# Mutating a minibinder against an IPExxxVDY family protein

The starting design is an 84-residue minibinder that rests two helices and their connecting loop against its target, an IPExxxVDY family protein from Bacteroidota.

Target sequence: MRAKPKIRRVQLQISQNNESVLLGIVSAEPHYRLSLVLNKELKISLKNSSPVTITTGTGDEMTFSRFSDSSESHNLEYDLTSNRSGKNHLVRKLKNIDYFFRIHDPDNEINIDQAVSALRESECITAVFNIDPDSLKDKNLFHLIH

Starting design: QKSKYEKIYKKVTKDLPKLLKKSKSEKAAKAVDSFQKILKAFFENDLSSPKSVKDFLDSLKKANRKRGRQLDTFIAALKAFLQQ

Co-folded model of the target and the binder:
Amino acid sequence: MRAKPKIRRVQLQISQNNESVLLGIVSAEPHYRLSLVLNKELKISLKNSSPVTITTGTGDEMTFSRFSDSSESHNLEYDLTSNRSGKNHLVRKLKNIDYFFRIHDPDNEINIDQAVSALRESECITAVFNIDPDSLKDKNLFHLIH
Amino acid sequence: QKSKYEKIYKKVTKDLPKLLKKSKSEKAAKAVDSFQKILKAFFENDLSSPKSVKDFLDSLKKANRKRGRQLDTFIAALKAFLQQ
């Protein structure tokens, strides 16, 4: 019987997660308006895409709208997901965060600090927080970091 | 750690409107609203990591700068307390 060194698969997944940044945005703007602000400020092209769907333990479905930008010529991915669906929240521990903005930048092309600073200068954005998904231990965060 | 921040939150929430109401300007009213939203996001959402403290303070500084930097002393005091 030989010890299996297959634990490396778990380590590779952890390394890949370091290439994504999750930002919490506080903004009173409707989702579509905020997406236009982000497109202008970051020179990106967020468009309406598949919502995030959560099935509760009782079988009820909740859907949270999402805008996305994926470039065929680059590995950059952006997602802007609402934390609200009516009175429900995608991440209940973060009920005062209005939107989640995910930046997947495996080639390290984006200066995150500079992007965050630019977003904070917008009149439409009240606050931007870097969210550590591991520290919150919320299962619904899984839907945001893919 | 949460009880430490809860004491600050209650005091700041009580005192902030009084500080800005003295100016009676529309700029001051928008500053109060922005600060209260930033305070709620940080203190009510269990964002206690060092990165979140930096994000909180940076958001307050930018909101304060947009409103004529009327709260420089307040932000400096809050920063000193949060870094203890």

The binder's second helix lays Ile38, Ala41 and Phe42 on a target strand bearing Thr126 and Phe129, while its Glu44 and Asn45 meet the target loop around Asn96. The third helix is more polar at the interface and forms salt bridges with Arg120 and Glu121 on a target helix.

All structures here, and all verdicts on whether binding rises, falls or holds, are computed rather than measured. Each candidate is made from the best design so far and compared with it. Mutations are always in the binder.

## Ile38→Val

Ile38, in the second helix, packs against the target's Thr126. Valine here gives a much worse predicted binder, with no reliable placement on the target. Valine is only one carbon smaller, so the contact may depend on isoleucine's full reach.

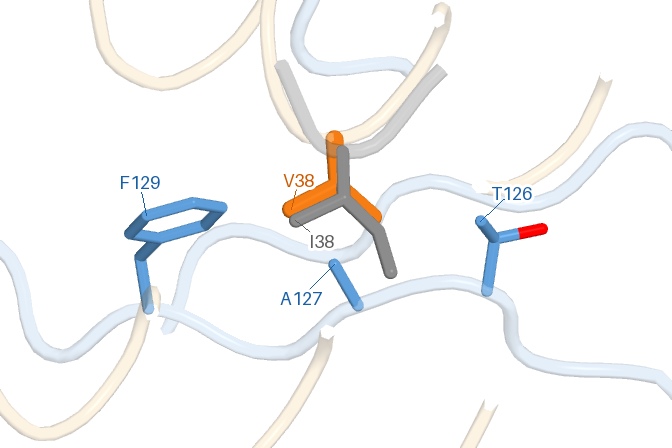
Ile38→Val near Thr126, Ala127 and Phe129, with the old side chain gray, the new one orange and target residues blue. In every panel, a dashed line is a polar contact in that particular model; some don't hold up in repeat predictions, and the text doesn't count them.

## Phe42→Val

Phe42, a turn further along, rests on the target's Phe129. Phe42→Val is expected to lower affinity sharply, and the complex can no longer be modelled with confidence. A small branched side chain probably cannot replace the broad surface of an aromatic ring.

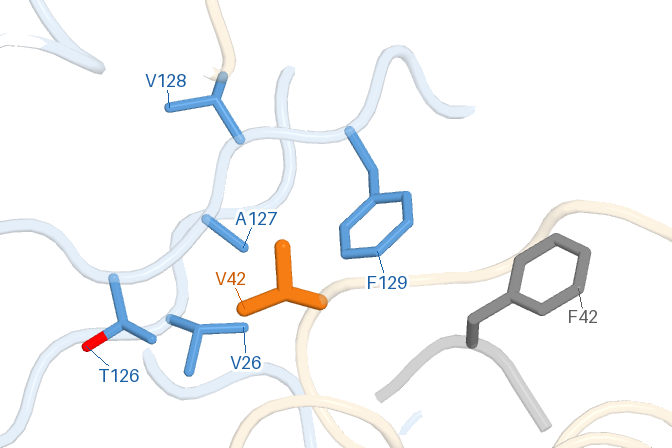
Phe42→Val, laid onto the earlier pose, near target Val26 and Thr126 to Phe129.

## Phe42→Leu + Asn45→Met

Besides the Phe42 ring, this candidate replaces Asn45, which touches the target's Leu94 and Asn96 and hydrogen bonds to the backbone of Lys95 and Asn96. The sequence is predicted to bind far more loosely, and its position is uncertain. Leucine lacks the ring and methionine lacks the amide, so either loss could be responsible.

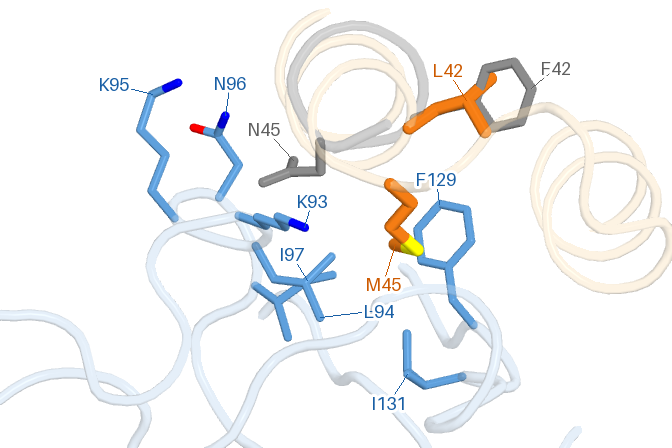
Phe42→Leu + Asn45→Met, laid onto the earlier pose, near the target's Lys93 to Ile97 loop and Phe129.

## Phe42→Ser + Asp46→Phe

Phe42 again gives up its ring against target Phe129, this time together with Asp46, a loop residue with no lasting target contact. The computed effect is unfavorable for binding, and no dependable pose emerges. A phenylalanine in the loop does not appear to substitute for the one in the helix, though the two effects cannot be separated.

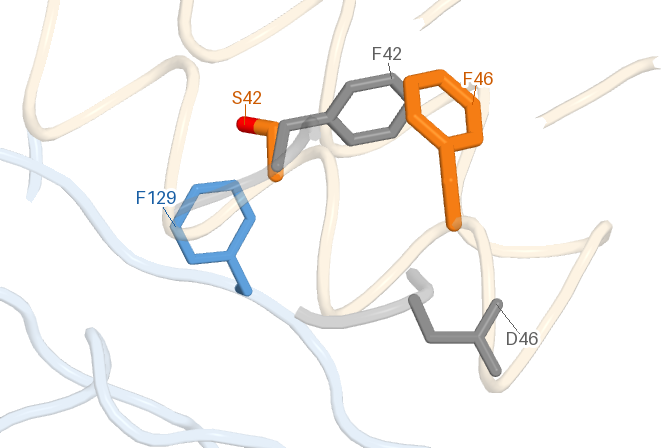
Phe42→Ser + Asp46→Phe, with target Phe129.

## Asn45→His

Here Asn45, with its hydrogen bonds to the target loop's backbone, changes alone. The prediction is a much worse binder, without a well-defined complex. Histidine can also hydrogen bond, but its bulkier ring may not present a donor and an acceptor where the amide does.

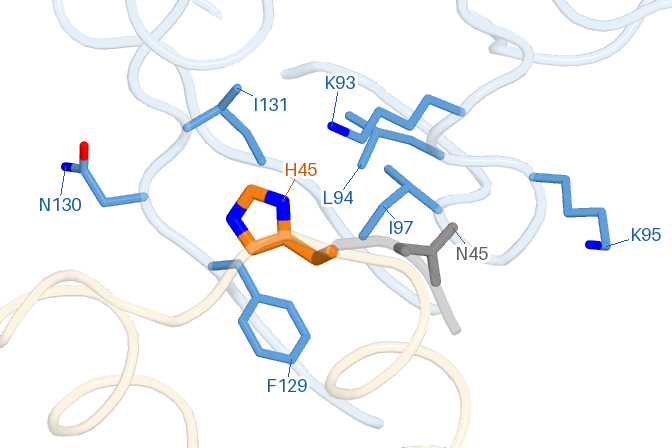
Asn45→His near target Lys93, Leu94, Lys95 and Phe129.

## Ala41→His

Ala41 sets its methyl group against the target's Phe129. Histidine in its place is expected to reduce affinity greatly, and leaves the binding geometry unresolved. An alanine contact implies a close approach, which probably leaves no room for a ring.

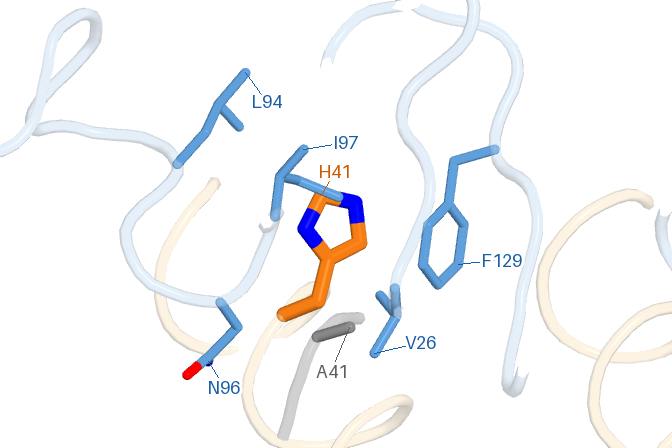
Ala41→His among target Val26, Leu94, Asn96, Ile97 and Phe129.

## Ile38→His

This candidate returns to the isoleucine lying on target Thr126. The sequence containing Ile38→His is predicted to bind much more loosely and has no trustworthy pose. Since neither a smaller aliphatic group nor a polar ring serves, the position seems to need both the size and the nonpolar character of isoleucine.

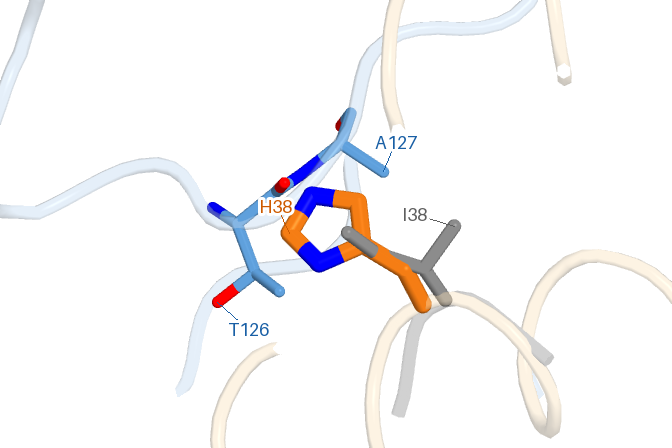
Ile38→His, laid onto the earlier pose, beside target Thr126 and Ala127.

## Lys51→Gln

Lys51, early in the third helix, leans on the target's Asn130. The predicted effect of glutamine is favorable for binding, and this becomes the best design so far.

Gln51 keeps the same contact, and the gains appear elsewhere. Binder Glu44 and Asp46 form backbone hydrogen bonds with target Lys95 and Lys93, respectively, and binder Arg67 forms a salt bridge with target Glu123. A neutral amide may let the binder settle differently, but the local contact does not explain the gain.

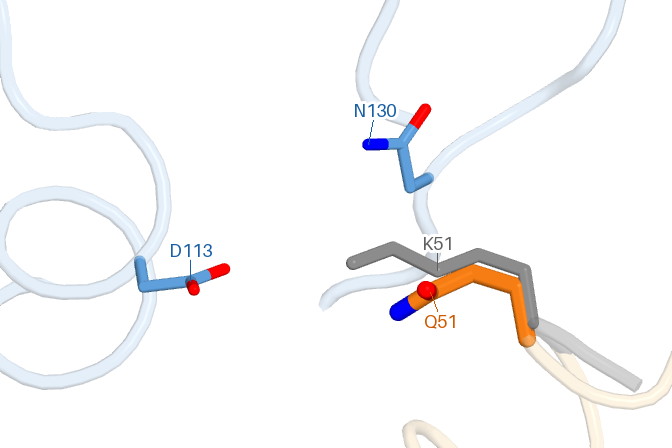
Lys51→Gln near target Asp113 and Asn130.

## Leu47→Ile

Leu47, in the binder's loop, packs against both Leu94 and Phe129 of the target. Its isomer makes a worse predicted binder. Ile47 retains both partners, but the backbone hydrogen bond from binder Glu44 to target Lys95 disappears. Branching closer to the main chain may shift the loop.

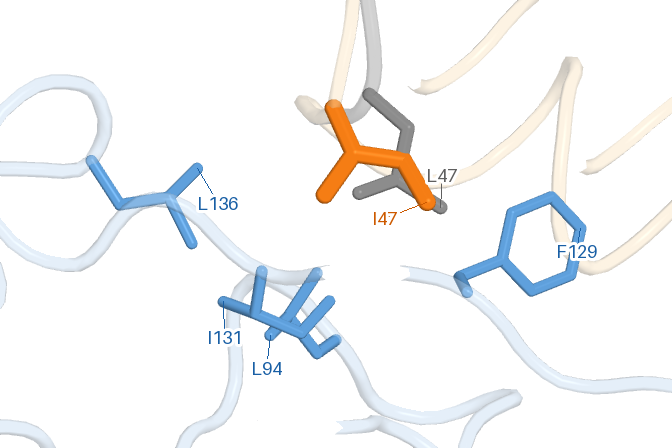
Leu47→Ile with target Leu94, Phe129, Ile131 and Leu136.

## Lys40→His

Lys40, in the second helix, only grazes the target's Asn96. Lys40→His is expected to lower affinity. His40 does make a backbone hydrogen bond to Asn96, so the contacts do not account for the decline. An added hydrogen bond need not mean a better design.

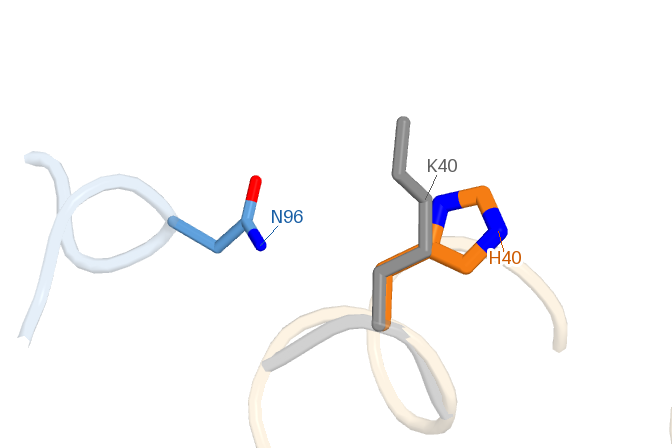
Lys40→His beside target Asn96.

## Asp55→Lys + Lys66→Asn

Both residues lie in the third helix. Asp55 forms a salt bridge with target Arg120, touches Phe129 and hydrogen bonds to the backbone of Asn130. Lys66 lies against target Glu121 and Glu123 and hydrogen bonds to the backbone of Ser122.

The doubly mutated sequence is predicted to bind far more loosely and cannot be placed reliably. Lys55 would bring a positive charge toward an arginine, while Asn66 would remove one from beside the glutamates. Either could contribute.

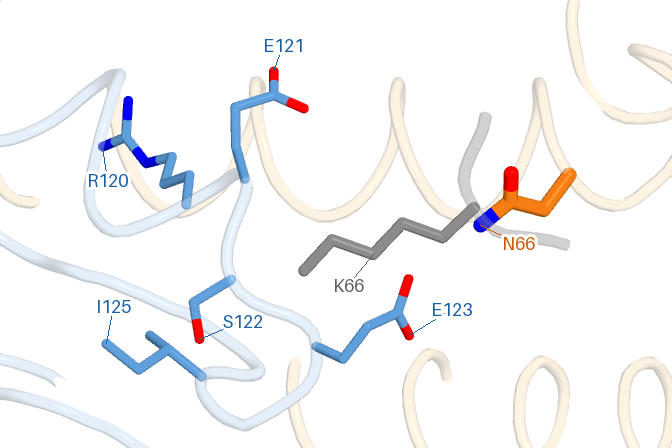
Lys66→Asn, laid onto the earlier pose, near target Arg120 to Glu123 and Ile125.

## Asp46→Gly

In the best design so far, the loop residue Asp46 touches target Leu136 and shares a main-chain hydrogen bond with Lys93. The computed effect of glycine is strongly favorable for binding, and the mutation is kept.

Gly46 makes no persistent target contact. Binder Glu44 also loses its backbone bond to target Lys95, and binder Leu47 leaves target Leu94. The contacts therefore offer no explanation. Glycine can adopt backbone angles that strain other residues, so it may ease the turn between the helices.

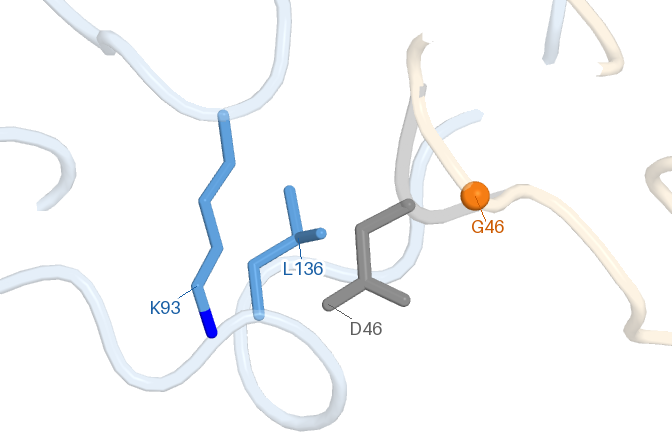
Asp46→Gly with target Lys93 and Leu136.

## Ser59→Asn

Ser59, midway along the third helix, now touches only the target's Ala127. Asparagine gives a better predicted binder and is carried forward.

Asn59 keeps that contact, lies against and hydrogen bonds to target Arg120, and bonds to the backbone of Val128. Its amide seems just long enough to link the target's helix and strand. Elsewhere, binder Lys37 reaches target Thr126 and binder Lys66 bonds to the backbone of Ile125, while binder Arg65 loses its salt bridge with Glu121.

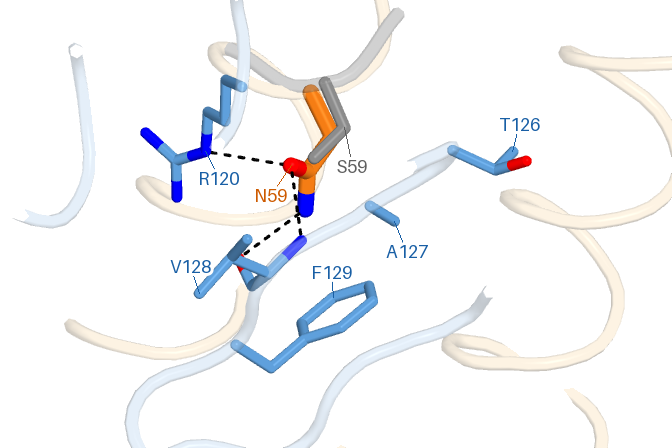
Ser59→Asn near target Arg120 and Thr126 to Phe129.

## Phe56→Leu + Arg65→Lys

In the third helix, Phe56 just brushes target Phe129, and Arg65 no longer has a stable target partner. Together these mutations are expected to raise affinity, and both are retained.

Leu56 remains marginal to the interface and Lys65 stays clear of it, but binder Asn45 gains a further hydrogen bond to target Asn96. A subtle repacking of the binder could be the cause. Neither mutation can be credited alone.

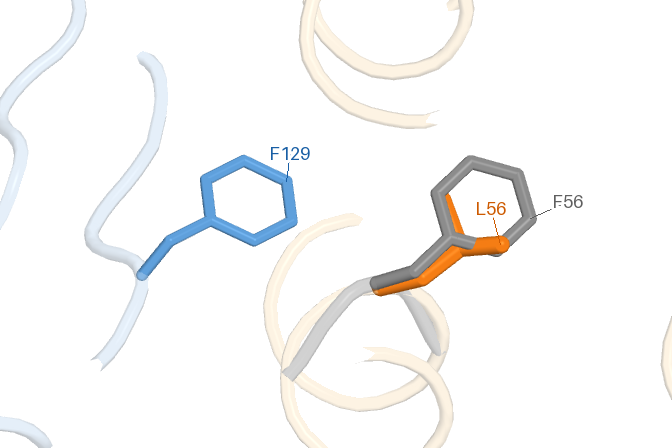
Phe56→Leu beside target Phe129.

## Glu44→Asn

Glu44, near the end of the second helix, hydrogen bonds to the target's Asn96. The sequence containing Glu44→Asn is predicted to bind more loosely. Asn44 hardly reaches Asn96, and binder Asn45 loses its newly gained bond to that residue. Glutamate's length and charge probably help organize this polar cluster.

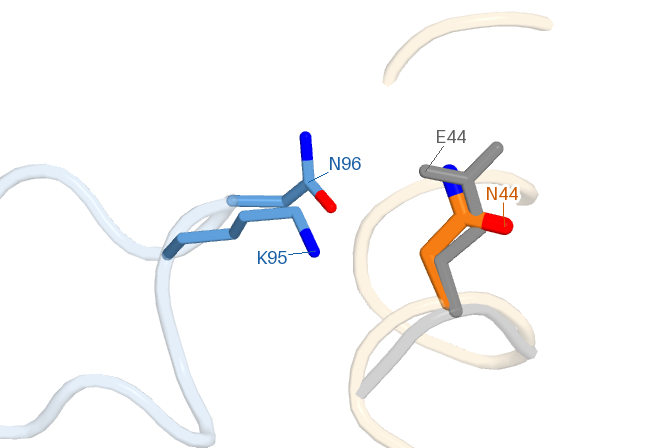
Glu44→Asn near target Lys95 and Asn96.

## Ser48→Thr

Ser48 sits in the loop without a regular target contact. The predicted effect of threonine is roughly neutral for binding, and the design keeps its serine. Thr48 likewise stays off the target, so the added methyl group presumably has little to disturb.

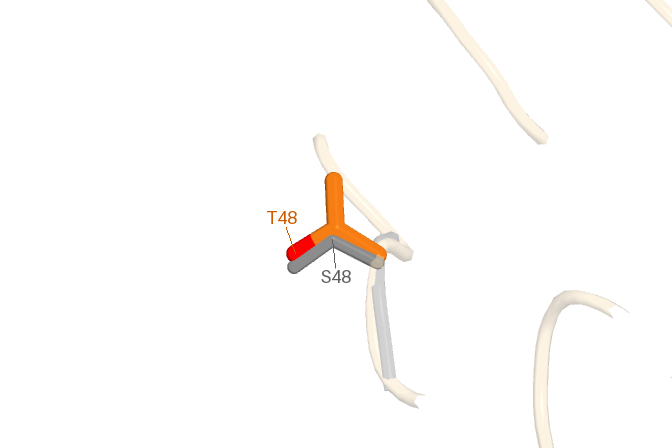
Ser48→Thr, with no target residue close enough to draw.

## Asn59→Lys

Asn59 lies on target Ala127 and links Arg120 to the backbone of Val128. Lysine makes a much worse predicted binder, with no credible pose. It is longer, cannot accept a hydrogen bond through its side chain and would place a positive charge beside Arg120, all plausible reasons why it fares poorly where serine and asparagine fit.

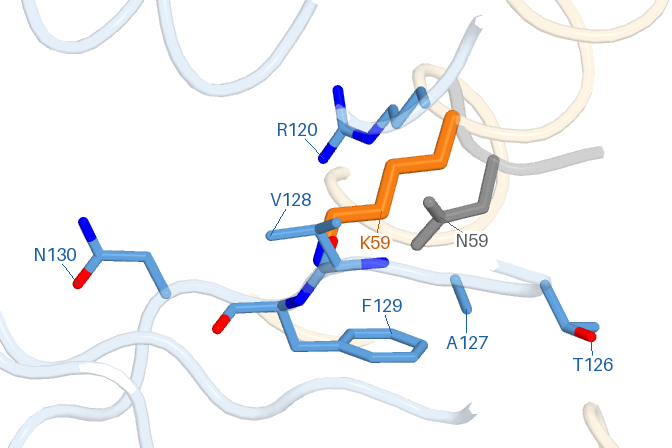
Asn59→Lys, laid onto the earlier pose, near target Arg120 and Thr126 to Asn130.

## The resulting design

The best design overall carries Asp46→Gly + Lys51→Gln + Phe56→Leu + Ser59→Asn + Arg65→Lys. It is predicted to bind far better than the starting design, and its interface is modelled with confidence.

Final sequence: QKSKYEKIYKKVTKDLPKLLKKSKSEKAAKAVDSFQKILKAFFENGLSSPQSVKDLLDNLKKANKKRGRQLDTFIAALKAFLQQ

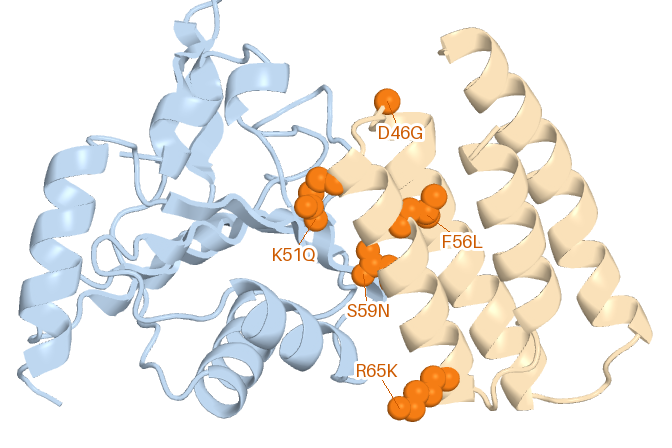
The whole final complex, with the target pale blue, the binder pale orange and side chains that differ from the start as orange spheres.

## What this target wants from a binder

Against the target strand at Thr126 and Phe129, the predictions favor a closely fitted nonpolar face: isoleucine at binder position 38, a small alanine at 41, an aromatic ring at 42 and leucine at 47. Shrinking 38 or 42, enlarging 41 and moving the branch at 47 are all disfavored.

At the target loop around Asn96, they favor hydrogen bonding from binder Asn45, supported by Glu44. Histidine at 40 or 45 and asparagine at 44 are best avoided. In the binder's own loop, glycine is preferred at 46, and 48 tolerates serine or threonine.

Around target Arg120, the modelled interface uses binder Asp55 and Asp58 for salt bridges and Asn59 to reach the strand backbone. Candidates with lysine at 55 or 59 fare badly, although the former was tested only in a pair. Positive charge sits instead at binder Lys62, Lys66 and Arg67, facing target Glu121, Glu123 and the nearby backbone. At the margins, the predictions favor glutamine over lysine at 51, and Leu56 with Lys65 as a pair.